User: The target is a UPAR/Ly6 domain-containing protein from Ciona intestinalis: MYLNYFVRPPRRGLRCLVCYKARSHEECEATGTIKRCLRNEQQCATDIRTLNWGRKEITKYCKQEAACLNERKQNPVDCRNNGPNKLCRCCCGSDLCNMDATLCTGSI

The starting binder is this nanobody: QVQLQESGGGLVQPGGSLRLSCAASGSVSSIFKMGWYRQPPGKQREWVATILSSGSTFYADSVKGRFAISRDNAKNTVYLQMNDLKPEDTAVYYCNAATIRGESWGQGTQVTVSS

This is the structural model for those sequences.
């Protein structure tokens, strides 16, 4: 079932914003780059980690759909924790979709 | 397509200042950020500063407080004001503009900080 449930990629592959450990979505946009994903990467990802004193680390990248589905099962525990260990992992399947700052707000 | 032309590089003593300019032409309405990168001798290109279309500015830690990026919308030109220059700022400085279809790079301008 899962393997037959792919989002159709654009003709030239899905594009995602890519950045590493940015402190905000704006900083991710400023320091990041738009990359065309590998053929087996059908999702754009946004990971938001809450650190000590409420600081955030935001990482965006291309990701395999299977990994996204696996990690969605972990969000009820990992993304709903209050404190410095909160990690929200979100995926979307349309071109450049992880440029949207509302994608992974951390509210459930 | 976006074309970029840098200017303002040169030789300067430690503690001195330079202002780099980058004029953009072509499909400039599609640019969502512009910025500066630099390549020190024998090293990989590294990010320096970015200005977003919103006007928000961002800097590498090594240049914070010394460098300032700004934009003149009427001229489609971004500037990098570099103050308190140090020998480690010696590099070829490249202007970069990004659109959702790709990036454009200038040819670079040499900045040398030396006694």
């Amino acid at each position: 079932m899962y393997l037959n449930y792919f989002v159709r990629p654009p003709r030239r592959g899905l594009r995602c914003l890519v950045c590493y450990k940015a402190r905000s979505h704006e900083e991710c946009e400023a320091t990041g780059t738009i990359k065309r994903c590998l053929r087996n990467e059908q999702q754009c990802a946004t990971d938001i980690r809450t650190l000590n004193w409420g600081r955030k680390e935001i990482t965006k990248y291309c990701k395999q759909e299977a990994a996204c589905l696996n990690e969605r099962k972990q969000n009820p525990v990992d993304c709903r924790n209050n404190g410095p260990n909160k990690l929200c992992r979100c995926c979307c399947g349309s071109d450049l979709c992880n440029m949207d700052a509302t994608l992974c707000t951390g509210s459930i | 397509q976006v074309q970029l032309q840098e200017s303002g590089g040169g030789l300067v003593q430690p503690g001195g200042s330079l202002r780099l300019s980058c004029a953009a032409s072509g499909s400039v309405s599609s640019i969502f950020k512009m910025g500066w990168y630099r390549q020190p001798p024998g090293k990989q290109r590294e990010w320096v500063a970015t200005i977003l279309s919103s006007g928000s500015t961002f800097y590498a830690d090594s240049v914070k407080g010394r460098f300032a990026i700004s934009r003149d919308n009427a001229k489609n030109t971004v500037y990098l004001q570099m103050n308190d220059l140090k020998p480690e700022d010696t590099a070829v400085y490249y202007c970069n503009a990004a659109t959702i279809r790709g990036e454009s790079w200038g040819q670079g301008t040499q900045v040398t900080v030396s006694s």

How does it sit?

Advisor: All structures and binding outcomes here are computed, not measured. Numbering runs sequentially along each chain, without an antibody scheme.

The binder's T50, L52 and F58 in CDR2, with framework W47, cover a helical patch spanning target E26 to T31. Binder S56 hydrogen-bonds to target E26, while K33 in CDR1 and T50 bond to the target's backbone. Binder F32 lies against target E29, I34 and M99, and I100 in CDR3 meets target R15, I34 and L96.

User: Is F32A+T99L predicted to give the target a stronger partner than the starting design?

Advisor: No, a far weaker one, with no reliable placement. Alanine removes the CDR1 ring covering target E29, I34 and M99, a plausible cause. But binder T99, which grazes target I34 from CDR3, changes too.

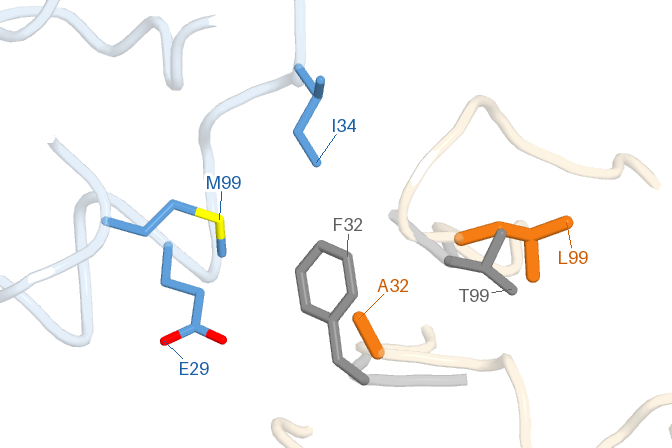
F32A+T99L overlaid on the earlier pose, with old side chains gray, new ones orange, and target E29, I34 and M99 blue. Each close-up shows one of several predicted models, with close polar atoms joined by dashes; the text counts only contacts that most of the models share.

User: Does K33L+S54Y+S56K cost any predicted binding?

Advisor: Yes, a great deal, and the binder finds no settled position. Leucine cannot replace K33's hydrogen bonds to the backbone of target E29, A30 and G32. Both CDR2 serines beside target E26 also grow, so the blame cannot be assigned.

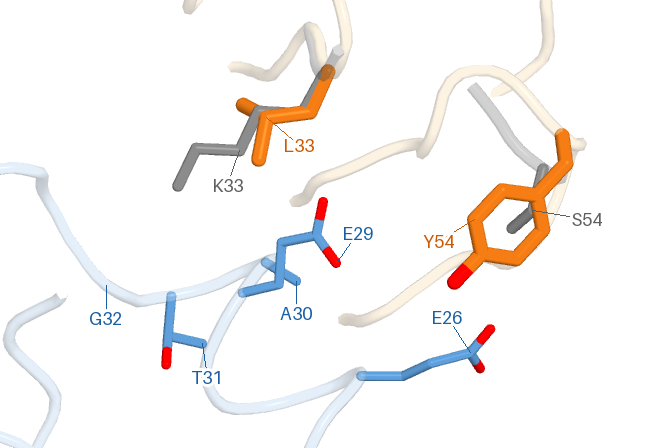
K33L+S54Y overlaid on the earlier pose, near target E26, E29, A30 and G32.

User: Describe the change in predicted affinity from S56V.

Advisor: It falls. Serine hydrogen-bonds to target E26, whereas valine only brushes it. A branched, nonpolar group probably makes a poor neighbor for that carboxylate.

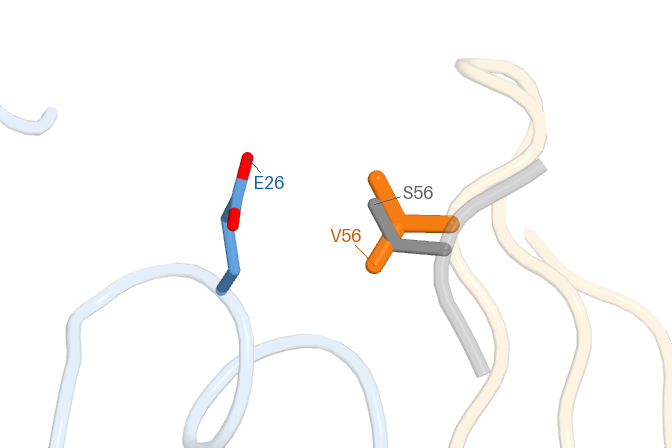
S56V beside target E26.

User: Does F58V make a stronger predicted partner?

Advisor: Yes, a stronger one. Valine keeps the ring's contacts with target E26, E27 and A30. Framework D61 gains a salt bridge to target R23, although binder F32 leaves target E29. The smaller side chain may let the binder settle differently. This becomes the best design so far.

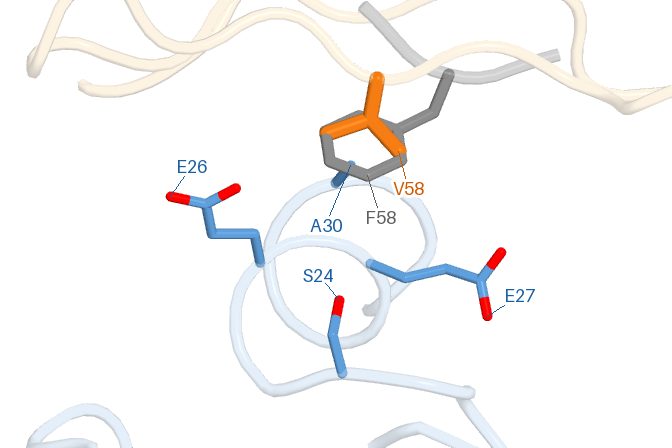
F58V with target E26, E27 and A30.

User: Is there a predicted cost to adding L52F+E103F?

Advisor: Yes, a heavy one, leaving no dependable complex. Binder L52 fits against target E26, E29 and A30, where a ring may be too bulky. The mutant also removes a CDR3 charge skimming target G32 and T33, which could contribute.

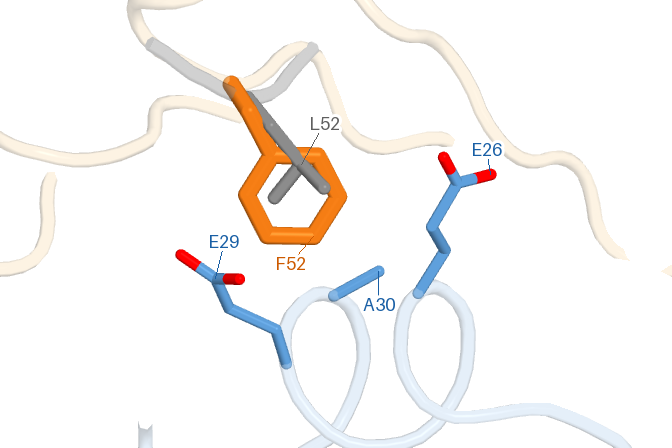
L52F overlaid on the earlier pose, by target E26, E29 and A30.

User: How does predicted affinity respond to V58F+I100T?

Advisor: It falls. The restored ring meets the same target residues as valine, and threonine keeps the backbone bond to target R15 while contacting I34 and L96. Binder F32 regains target E29, but three links disappear: binder W47 to target T31, T50 to A30's backbone, and D61 to R23. The salt bridge thus seems to favor valine at binder position 58.

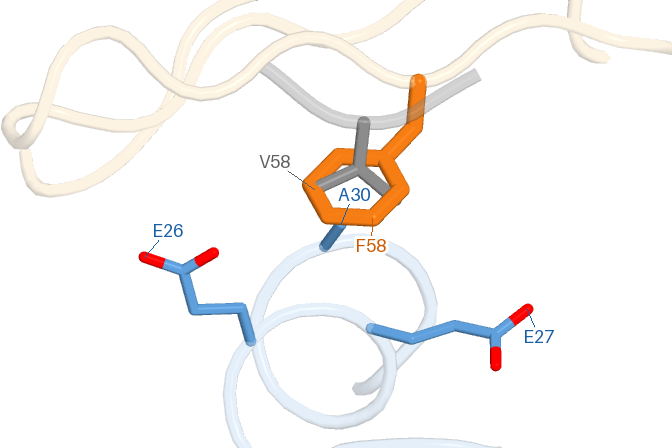
V58F with target E26, E27 and A30.

User: Would L52P be expected to bind more strongly than the best design so far?

Advisor: No, far more weakly, without a convincing docked position. Proline gives up leucine's reach across target E26, E29 and A30, and may also distort CDR2.

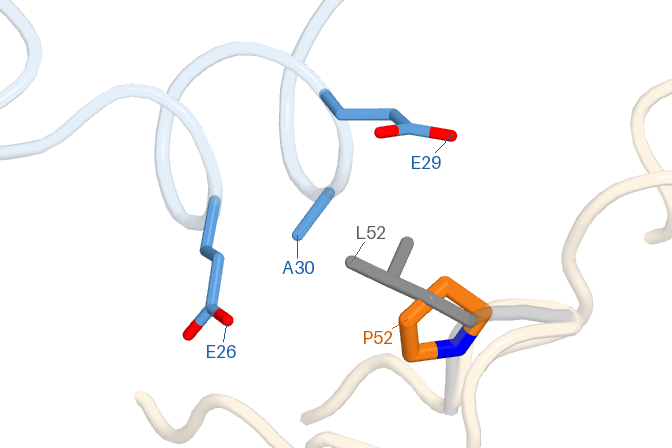
L52P overlaid on the earlier pose, by target E26, E29 and A30.

User: Does T50A cost anything in modelled binding?

Advisor: Yes, binding drops. Alanine still touches target A30 but lacks the hydroxyl that bonds to its backbone. Binder F32 recovers target E29, apparently not enough to offset the missing bond or the reduced bulk.

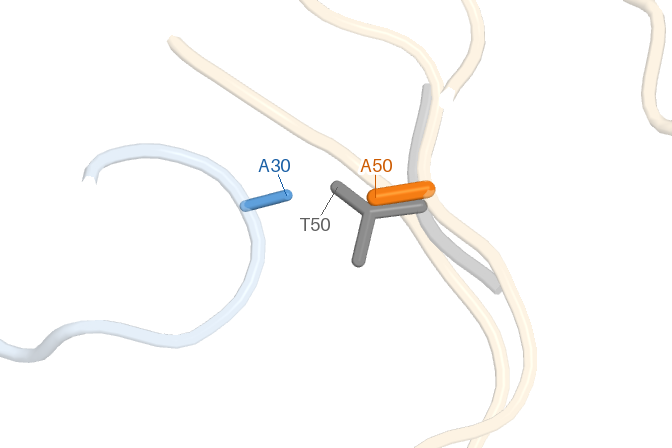
T50A beside target A30.

User: Describe what T99N+R101Y does to predicted affinity.

Advisor: It rises. In CDR3, asparagine grazes target I34 as threonine does, and tyrosine lightly touches target R15, where arginine has no lasting contact. Removing a positive charge near R15 may help, though neither edit is tested alone. Binder F32 regains target E29, and T50's hydrogen bond goes, so that bond appears dispensable. Both edits carry forward.

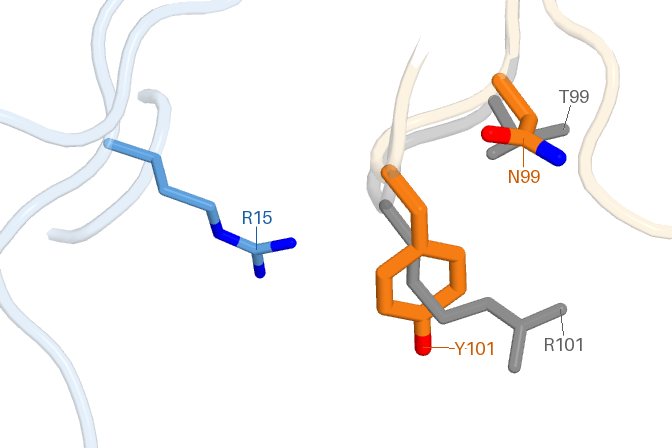
T99N+R101Y near target R15.

User: Does T50E+E103K give the target a stronger predicted partner?

Advisor: No, a much weaker one, with no trustworthy arrangement. Binder T50 rests on target A30, and glutamate there would bring negative charge toward target E26, E27 and E29. Repulsion is plausible, but the charge reversal near target G32 and T33 clouds the cause.

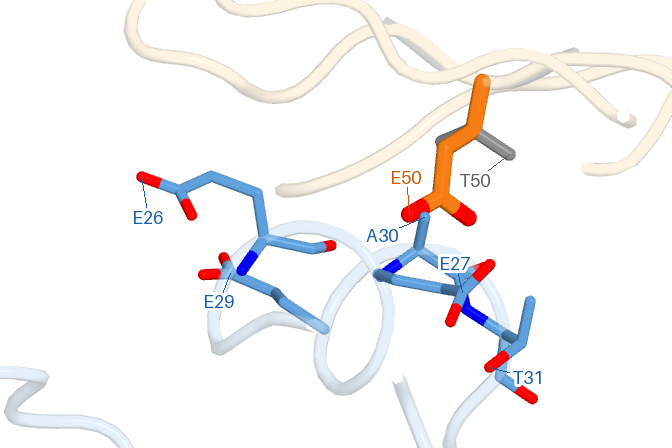
T50E overlaid on the earlier pose, near target E26, E27, E29 and A30.

User: Do we lose predicted binding with S56N+V58N+Y59W?

Advisor: Yes, severely, and the placement becomes uncertain. Polar asparagine replaces the valine lying on target E26, E27 and A30, perhaps spoiling a nonpolar fit. Binder S56 and Y59, by now only brushing target E26 and R23 respectively, both grow and may share responsibility.

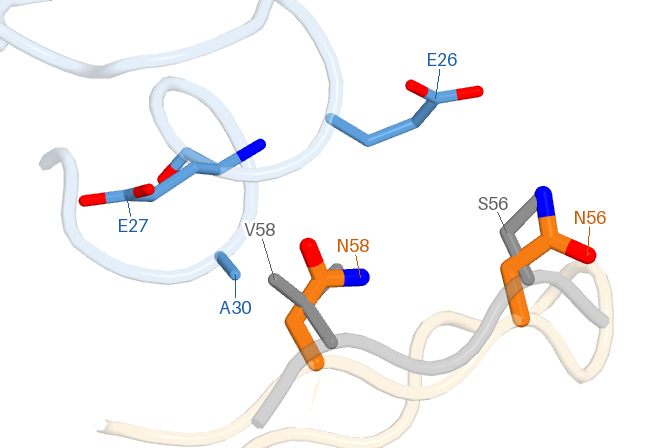
V58N+S56N near target E26, E27 and A30.

User: What happens to predicted affinity with T50I+L52R+Y101R?

Advisor: It falls sharply, and no clear binding mode remains. Arginine might seem suited to target E26 and E29, but it replaces a leucine that also covers nonpolar A30. Isoleucine adds bulk against A30, and the tyrosine near target R15 reverts, so the effects are inseparable.

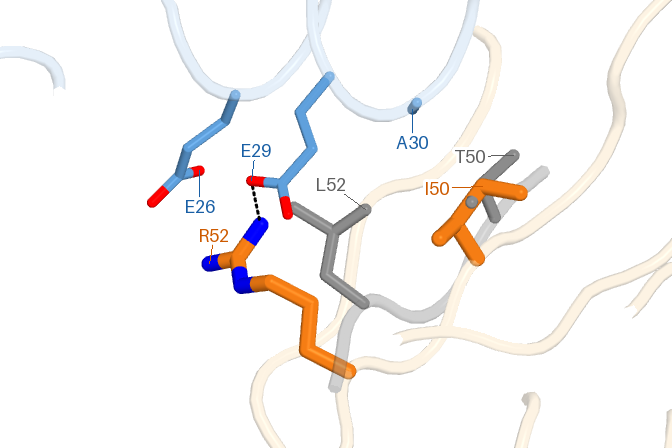
L52R+T50I near target E26, E29 and A30.

User: Is L52A alone a stronger partner in the predictions?

Advisor: No, a far weaker one that fails to dock convincingly. Alanine should neither crowd the site nor constrain the backbone like proline, which suggests that leucine's coverage of target E26, E29 and A30 is itself important.

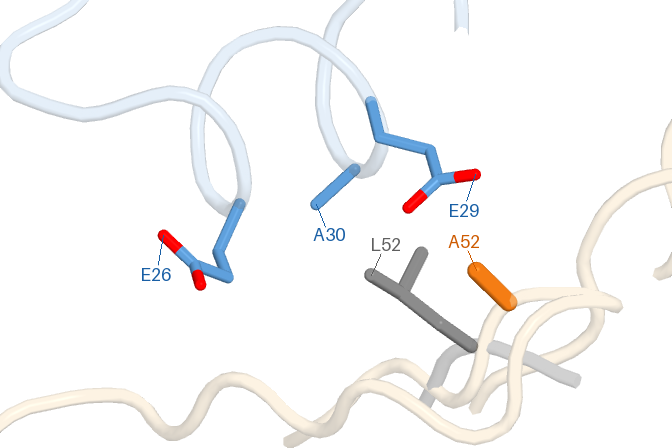
L52A with target E26, E29 and A30.

User: Does K33H carry a cost in computed binding?

Advisor: Yes, a large one, with no well-defined complex. Lysine bonds to the backbone of target E29, A30 and G32, around the helix's end, where carbonyls welcome positive charge. Shorter and mostly neutral, histidine probably cannot do the same.

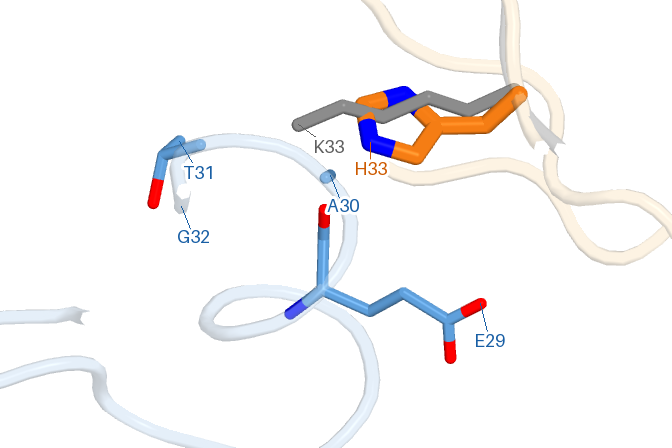
K33H overlaid on the earlier pose, by target E29, A30 and G32.

User: Describe the predicted change in affinity from S56A+T57L+G102E.

Advisor: It rises, though the contacts do not explain why. Alanine brushes target E26 just as serine does by this stage. Binder positions 57 in CDR2 and 102 in CDR3 have no persistent target contact before or after. All three edits join the best design so far.

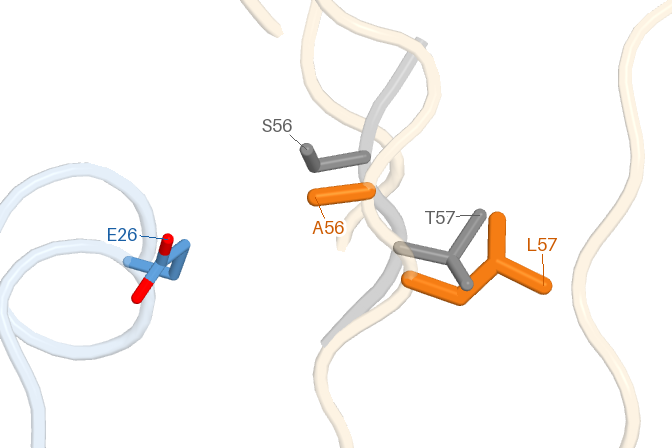
S56A+T57L near target E26.

User: Does S30L+F32Y make a stronger predicted partner?

Advisor: No, a roughly equivalent one, so neither edit is kept. Tyrosine preserves the ring's contacts with target E29, I34 and M99, and binder position 30 stays clear of the target either way.

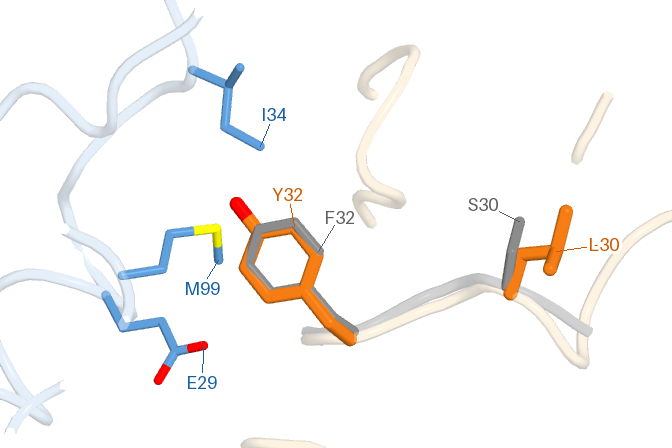
F32Y+S30L near target E29, I34 and M99.

User: Does F32Y+V58S+I100Y cost any predicted binding?

Advisor: Yes, binding weakens. Binder Y32 keeps the same contacts, and Y100 keeps isoleucine's while also reaching target M99. Binder A56 and Y101 settle against target E26 and R15, respectively. Serine, however, only skims target E26, E27 and A30. That lost packing is the likeliest cause, though it is not isolated.

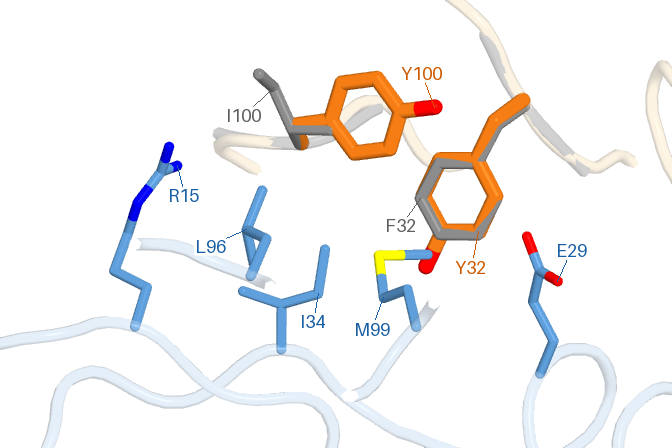
I100Y+F32Y with target R15, E29, I34, L96 and M99.

User: Which design is best overall?

Advisor: The one carrying S56A+T57L+F58V+T99N+R101Y+G102E: QVQLQESGGGLVQPGGSLRLSCAASGSVSSIFKMGWYRQPPGKQREWVATILSSGALVYADSVKGRFAISRDNAKNTVYLQMNDLKPEDTAVYYCNAANIYEESWGQGTQVTVSS

Its predicted binding is far better than the starting design's, with moderate confidence in the interface.

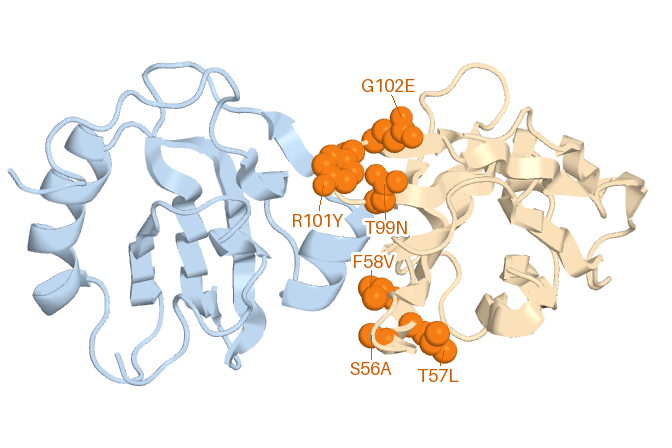
The final complex, with the target pale blue, the binder pale orange, and side chains that differ from the start as orange spheres.

User: What does this target want from a binder?

Advisor: The predictions favor close packing around target A30 and its neighboring glutamates. The clearest preferences are binder K33, bonding to the backbone at the helix's end, and L52, lying across the helix. Valine beats phenylalanine at binder position 58, and threonine beats alanine at 50.

Beside that core, they favor an aromatic ring at binder position 32 over target I34 and M99, with I100 against target I34 and L96 and bonded through its backbone to R15. Framework W47 adds packing on the helix, and D61 pairs with target R23. The peripheral CDR2 and CDR3 edits help as groups, without individual credit.

The predictions argue against replacing binder K33 or L52, or putting valine at 56. Less certainly, since those mutants carry several edits, they disfavor alanine at binder position 32, glutamate at 50 and polar side chains at 58.